Biochemist: Which surface of the target does this nanobody cover? The target is an ATP-binding protein from Actinomycetes, or possibly one domain of it.

Target sequence: MEVKIGVQHAPREIVLESGQTAEEIERTVAEALTGKSQLLSLVDEHGRRVVVPADRLAYVDIGEPSGRKVGFGAL

Starting nanobody: QLQLVESGGGLVQAGGSMRLSCAASGSVSNYVMGWHRQAPGKQRELVAAIYSDKTTYDDSVKGRFTISRDNTKNTVYLQMNSLKVEDTAVYYCARRDFGTREPQRYWGQGTQVTVSS

The two are predicted to dock like this:
């Protein structure tokens, strides 16, 4: 699952491939946004950790991997 | 411009209870809503926050304070129980945008809470 993280004042979004469900990622985001430490920490499919200060988060886009849609272009 | 207006503050005896309200001129659903407080001579600190189904509390208020919201009334609440003199502060409601490239933060003007022994 492709996750895109928008960081305030950053020109580019962070992109990672996650093995977690959308619900698991949403929960992690909500915990970061309301947490005292205010860090978002996500792990990609290779075990690498992405850490972003939650006070800098603008958005998190939880989407399917590019090119995963069955029948796109075949119609 | 989003406006946030706090109410419900005042004088209360230690051990008492009080409920603060924050009326928003716009939606409070799907945003990070929070209560902050500032005691005299101190920096403003987070007291409680709510986003989606997740709530968080400062350790000093856990078990005593409850944040909640009513999305149909665009209102956020802070129920404060077992109040202590140390809870004396100006309480501010805040909304943090999320899900946009240029998020903004909005603050109310604050409501005074004074806890007497």
């Amino acid at each position: 699952m492709e996750v895109k993280i928008g960081v305030q004042h950053a020109p580019r979004e962070i992109v990672l491939e996650s093995g977690q469900t959308a619900e698991e990622i949403e929960r992690t985001v909500a915990e970061a946004l309301t947490g005292k430490s205010q860090l978002l920490s996500l792990v990609d499919e290779h075990g690498r950790r992405v850490v972003v200060p939650a006070d800098r988060l603008a958005y998190v886009d939880i989407g399917e991997p590019s090119g995963r849609k069955v029948g796109f272009g075949a119609l | 411009q989003l406006q946030l207006v706090e109410s419900g503050g005042g004088l209360v005896q230690a051990g008492g209870s009080m409920r603060l309200s924050c009326a928003a001129s716009g939606s409070v659903s799907n945003y990070v809503m929070g209560w902050h407080r500032q005691a005299p001579g101190k920096q403003r600190e987070l007291v409680a926050a709510i986003y989606s189904d997740k709530t968080t509390y400062d350790d000093s208020v856990k078990g005593r304070f409850t944040i909640s919201r009513d999305n149909t009334k665009n209102t956020v609440y802070l129920q404060m129980n077992s109040l202590k003199v140390e809870d004396t502060a100006v309480y501010y409601c805040a909304r943090r945008d999320f899900g946009t490239r240029e998020p903004q933060r909005y603050w109310g003007q604050g409501t005074q809470v004074t806890v007497s022994s």

Structural biologist: It covers a helix bearing Val29, Ala30, Leu33 and Thr34, and a stretch from Ala54 to Val60 that ends in a strand. The binder's CDR2 loop lies against the helix, while its CDR3 follows the strand. Residues are numbered sequentially along each chain, not by an antibody scheme. All structures and binding outcomes here are computed predictions, not measurements.

Biochemist: The starting design is the current lead. What do Asp58Trp and Pro103Tyr do to it in the first round?

Structural biologist: The variant is expected to be a weaker binder. Originally, Asp58 in CDR2 forms a salt bridge with target Lys36, while Pro103 in CDR3 rests against target Gln8 and Ala58, its backbone hydrogen-bonding to Gln8. The mutations remove a charge and a backbone constraint while adding bulk. The variant cannot be placed reliably on the target, so its contacts are unknown, and neither mutation can be blamed alone.

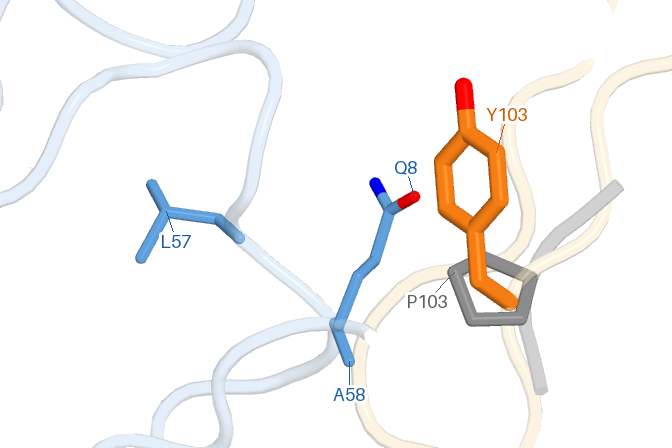
Pro103Tyr is shown near target Gln8, Leu57 and Ala58, with the old side chain gray, the new one orange and target residues blue. Dashes in these pictures mark polar contacts in a single prediction; a bond that most other predictions lack is treated as absent in the text.

Biochemist: What about Ile50Tyr with Arg105Asp?

Structural biologist: This pair is also expected to give a weaker binder. Ile50 in CDR2 only grazes target Thr34, as Arg105 in CDR3 does target Asp55. An aspartate facing another aspartate could be repelled, but with paired mutations and no dependable model of the complex, that is conjecture.

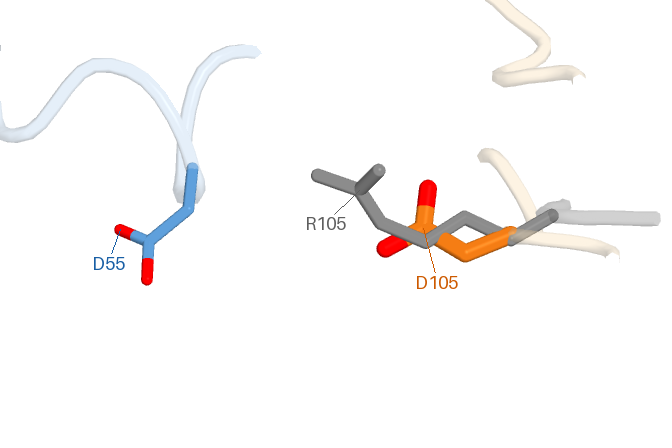
Arg105Asp is shown beside target Asp55.

Biochemist: And Thr56His together with Pro103Leu?

Structural biologist: The prediction is a weaker binder. Thr56 in CDR2 sits against target Thr34 and hydrogen-bonds to it. Histidine may fit there poorly, or leucine may loosen the loop that proline holds by target Gln8. The variant's position is too uncertain to tell.

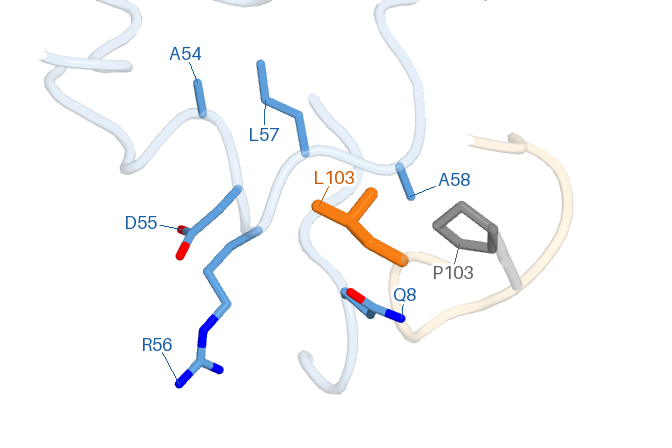
Pro103Leu is overlaid on the starting pose, near target Gln8 and Ala54 through Ala58.

Biochemist: How does the round with Tyr51Phe and Arg96Lys turn out?

Structural biologist: Conservative as both are, a weaker binder is expected. Tyr51 in CDR2 lies on target Ala30 and Leu33. Arg96 in CDR3 leans on target Asp55 and hydrogen-bonds to the backbone of Ala54 and Leu57. Lysine keeps the charge but lacks the flat, branched group that lets arginine bridge carbonyls. No trustworthy arrangement emerges, and the lost tyrosine hydroxyl could also matter.

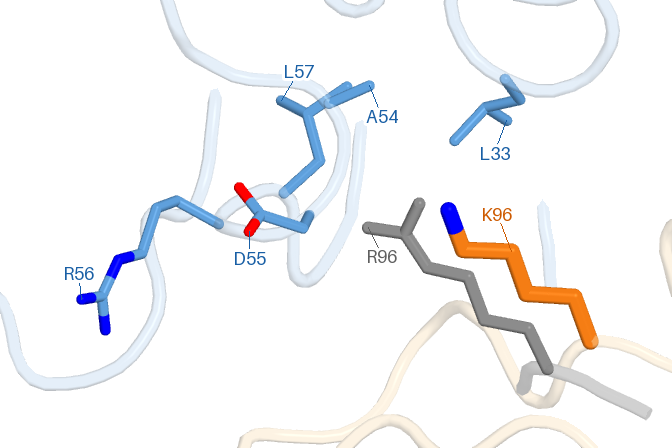
Arg96Lys is shown with target Leu33 and Ala54 through Leu57.

Biochemist: What does Arg96His do alone?

Structural biologist: It is expected to make a weaker binder, with no well-defined placement on the target. This isolates binder position 96. Histidine is shorter and mostly neutral, so I infer that the target backbone here favors arginine's reach and hydrogen-bond donors, which also fits the lysine variant.

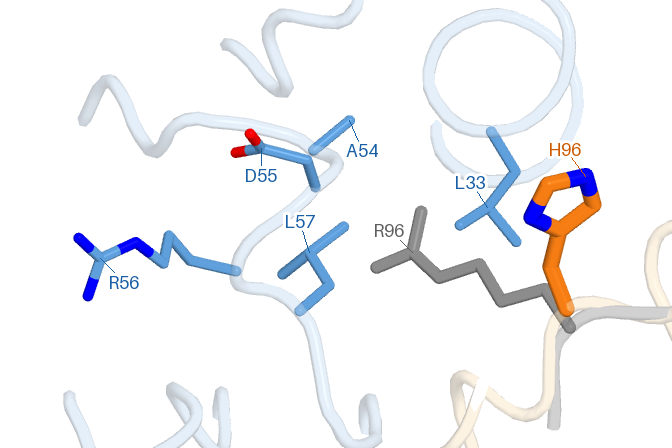
Arg96His is overlaid on the starting pose, near target Leu33 and Ala54 through Leu57.

Biochemist: What happens with Ser52Glu?

Structural biologist: Predicted binding is essentially unchanged. Neither serine nor glutamate at this CDR2 position keeps a consistent contact with the target, and the starting design remains the current lead.

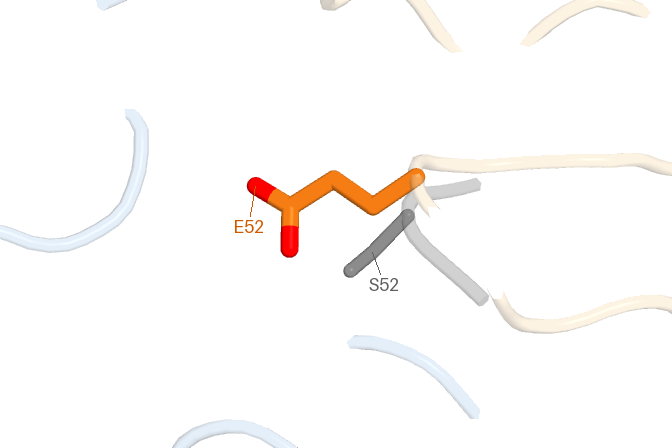
Ser52Glu is shown with no target residue close enough to draw.

Biochemist: And Lys54Tyr?

Structural biologist: That variant is expected to be a stronger binder and becomes the current lead. Lys54 in CDR2 touches target Ala30 and forms a salt bridge with Glu31. Tyrosine gives up the bridge, keeps Ala30 and adds contact with target Arg27. An exposed salt bridge is often worth little, and a neutral ring probably covers this helix better without bringing positive charge near Arg27.

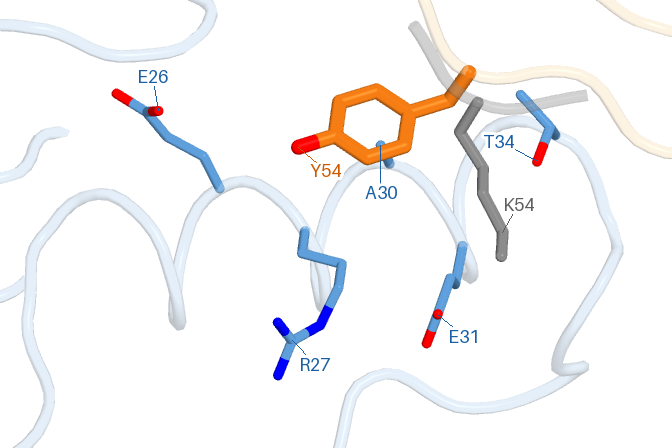
Lys54Tyr is shown with target Glu26, Arg27, Ala30, Glu31 and Thr34.

Biochemist: With Tyr54 in the binder, what does Phe98Leu do?

Structural biologist: A much weaker binder is expected. Phe98 in CDR3 nestles between the target's helix and strand, touching Val29, Leu33 and Leu57 through Val60. Leucine is hydrophobic too, but smaller and not flat, so it presumably fills that space poorly. Its own contacts cannot be modelled with confidence.

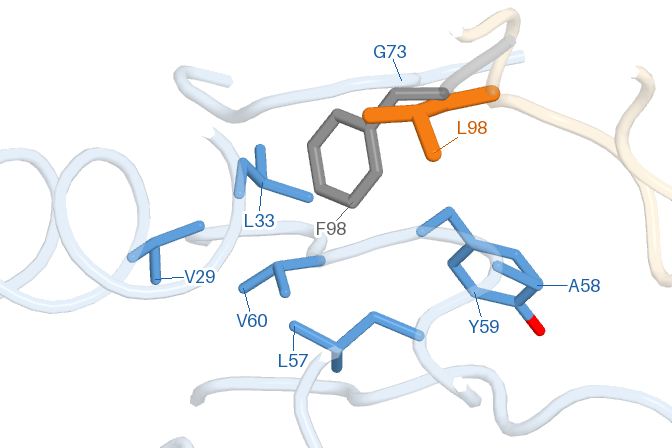
Phe98Leu is shown among target Val29, Leu33, Leu57 through Val60 and Gly73.

Biochemist: Suppose Phe98Leu comes with Arg101Pro?

Structural biologist: That too is expected to be a far weaker binder, and its docking is unresolved. In the current lead, Arg101 of CDR3 only brushes target Ala58, Tyr59 and Leu75. Proline offers no rescue, but its own effect is hidden by the large predicted cost of Phe98Leu.

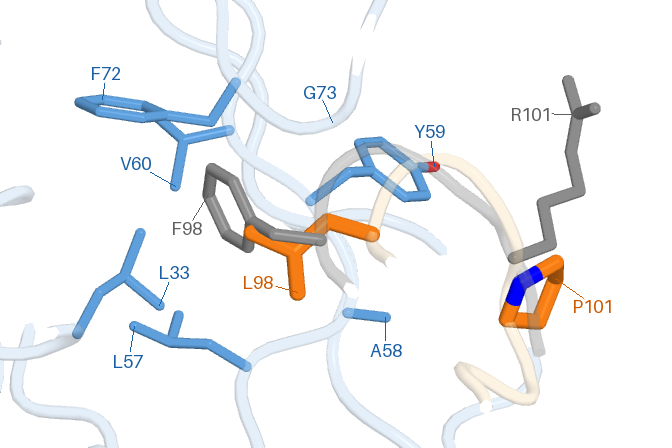
Phe98Leu and Arg101Pro are shown with target Leu33, Leu57 through Val60, Phe72 and Gly73.

Biochemist: What does Ser52Glu do on the current lead?

Structural biologist: This time it is expected to give a stronger binder, and it is carried forward with Tyr54. Neither the old nor the new side chain holds a stable contact with the target, so contacts do not explain the gain. The same mutation can evidently fare differently once a neighbor changes.

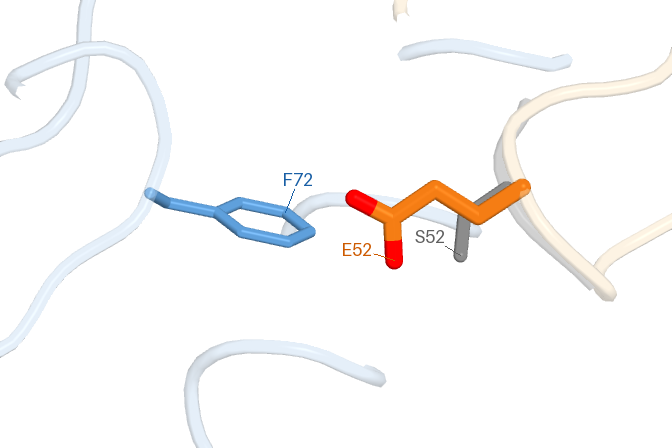
Ser52Glu is shown with target Phe72.

Biochemist: How about Thr56Ser?

Structural biologist: It is expected to bind about as well as the current lead, which stays. The binder's threonine hydrogen-bonds to target Thr34 and touches both Thr34 and Lys36, whereas serine only rests against Thr34. The lost interactions seem to contribute little here.

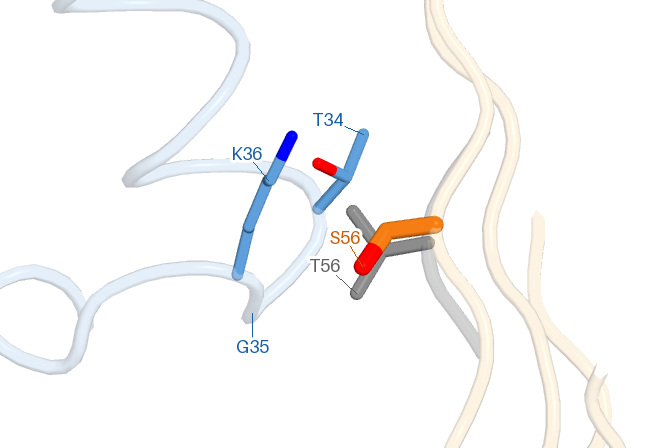
Thr56Ser is shown beside target Thr34, Gly35 and Lys36.

Biochemist: What comes of Tyr51Trp with Tyr54Asn?

Structural biologist: Together they are expected to make a weaker binder. Tryptophan meets the same target residues as Tyr51 does in the current lead: Ala30, Leu33 and Phe72. Asparagine keeps target Ala30 but loses Arg27. Reduced coverage of the helix is a plausible cause, although this round does not separate the mutations.

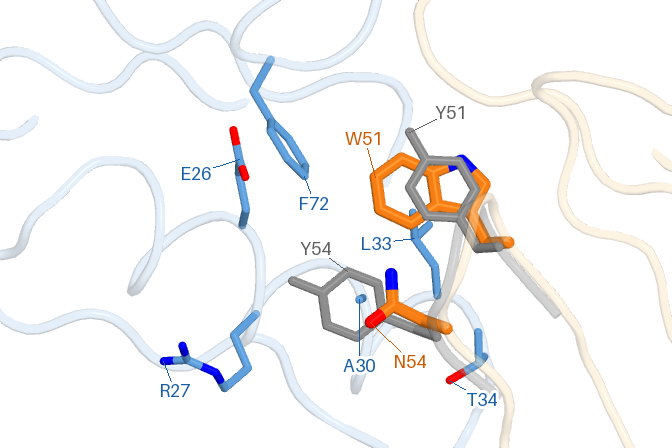
Tyr51Trp and Tyr54Asn are shown with target Glu26, Arg27, Ala30, Leu33, Thr34 and Phe72.

Biochemist: And Phe98Trp?

Structural biologist: The expectation is a much weaker binder. Tryptophan stays in the same site, adding target Leu57 and Phe72 and losing Gly73 relative to the current lead. Binder Arg101 even gains packing and a hydrogen bond with target Tyr59, so the contacts do not account for the drop. With leucine also disfavored, I infer that this site suits phenylalanine's particular size and shape.

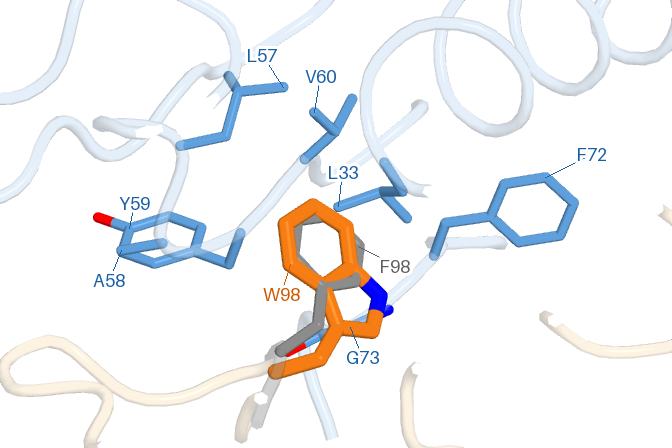
Phe98Trp is shown among target Leu33, Leu57 through Val60, Phe72 and Gly73.

Biochemist: What does the charge reversal Arg101Asp do?

Structural biologist: It is expected to yield a far weaker binder. Arginine skims target Ala58 and Tyr59, and aspartate only Tyr59. More changes in CDR2: binder Tyr51 loses target Ala30, while binder Thr56 loses its hydrogen bond to Thr34 and its contact with Lys36. The mutation may shift how the whole nanobody sits, so light contact does not make a position free to change.

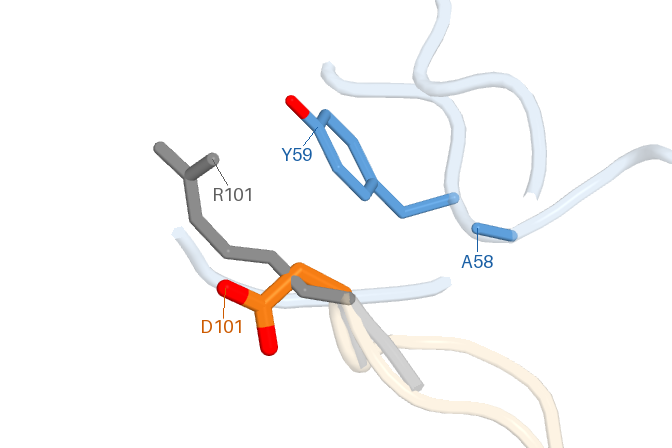
Arg101Asp is shown near target Ala58 and Tyr59.

Biochemist: What about Thr56Ser combined with Gly99Ile?

Structural biologist: A much weaker binder is predicted, with no convincing fit to the target. Binder Thr56 normally meets target Thr34 and Lys36, but serine alone is tolerated on this same lead, which points to Gly99Ile. Gly99 in CDR3 makes a backbone-to-backbone hydrogen bond with target Ala58. A bulky, branched side chain could crowd that pairing or prevent the bend it needs.

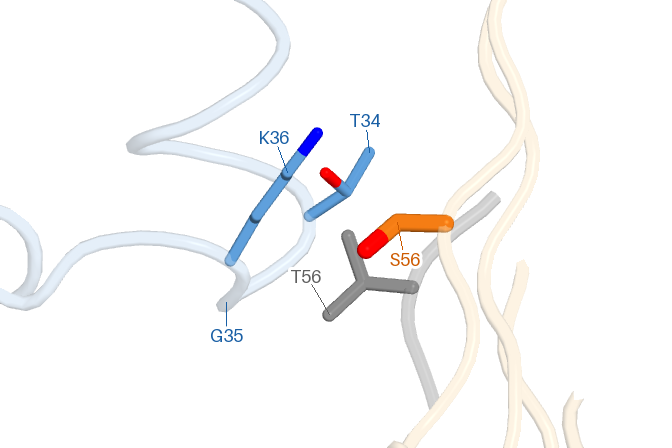
Thr56Ser is shown with target Thr34, Gly35 and Lys36.

Biochemist: How do Thr56Asn and Thr100Ser fare?

Structural biologist: This variant is expected to be a stronger binder, and both mutations enter the current lead. Asn56 still touches target Thr34 and Lys36, and hydrogen-bonds to the backbone of Thr34. Ser100 in CDR3 preserves threonine's main-chain hydrogen bond with target Ala58. The amide may suit exposed backbone at the helix end, or the smaller serine may ease strand pairing, but neither can take the credit alone.

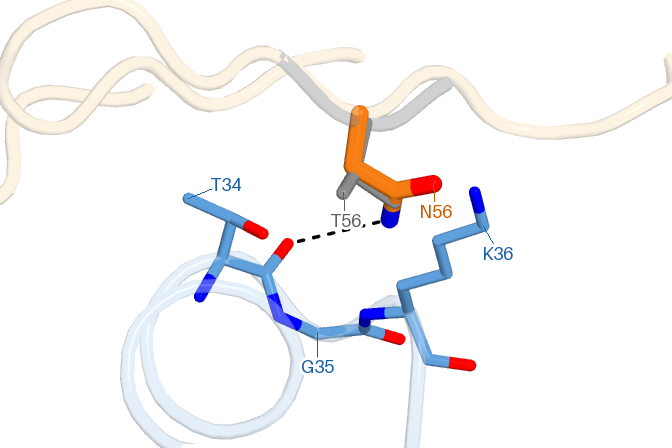
Thr56Asn is shown beside target Thr34, Gly35 and Lys36.

Biochemist: And Tyr54Arg?

Structural biologist: It is expected to be a weaker binder, so tyrosine stays. Both side chains lie against target Arg27 and Ala30, leaving the difference unexplained by contacts alone. Positive charge beside Arg27 may be unfavorable, consistent with tyrosine also outranking lysine.

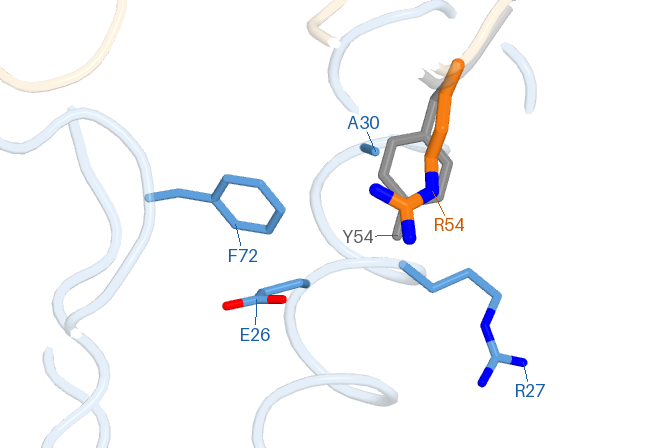
Tyr54Arg is shown with target Glu26, Arg27, Ala30 and Phe72.

Biochemist: Which design ranks highest overall?

Structural biologist: The one carrying Ser52Glu, Lys54Tyr, Thr56Asn and Thr100Ser. It is expected to be a much stronger binder than the start, and its interface is predicted with confidence.

Its sequence is: QLQLVESGGGLVQAGGSMRLSCAASGSVSNYVMGWHRQAPGKQRELVAAIYEDYTNYDDSVKGRFTISRDNTKNTVYLQMNSLKVEDTAVYYCARRDFGSREPQRYWGQGTQVTVSS

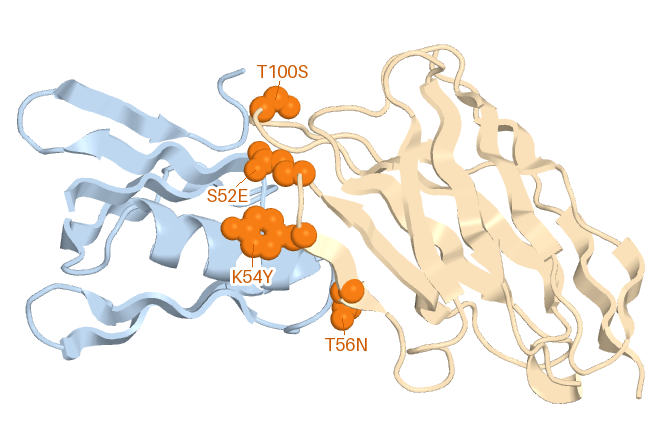
The whole final complex is shown with the target pale blue, the binder pale orange and side chains that differ from the start as orange spheres.

Biochemist: So what does this target want from a binder?

Structural biologist: The predictions favor a CDR3 that sets Phe98 between the target's helix and strand, with Arg96 reaching the backbone of target Ala54 and Leu57. They favor glycine at binder position 99 and a small residue at 100, both pairing with the backbone of target Ala58. Binder Arg101 is worth keeping, and in the final model it hydrogen-bonds to target Tyr59 and the backbone of Ala10. Binder Pro103 and Arg105 meet target Gln8 and Asp55 respectively, though neither is varied alone.

Along the target helix, they favor a CDR2 with aromatic Tyr51 over Ala30 and Leu33, neutral Tyr54 against Arg27, and a compact polar residue such as Asn56 by Thr34. Binder Glu52 is favored alongside Tyr54 for reasons the contacts leave open. In the binder, the predictions argue against resizing Phe98, shortening Arg96, adding bulk at 99, and placing negative charge at 101 or positive charge at 54.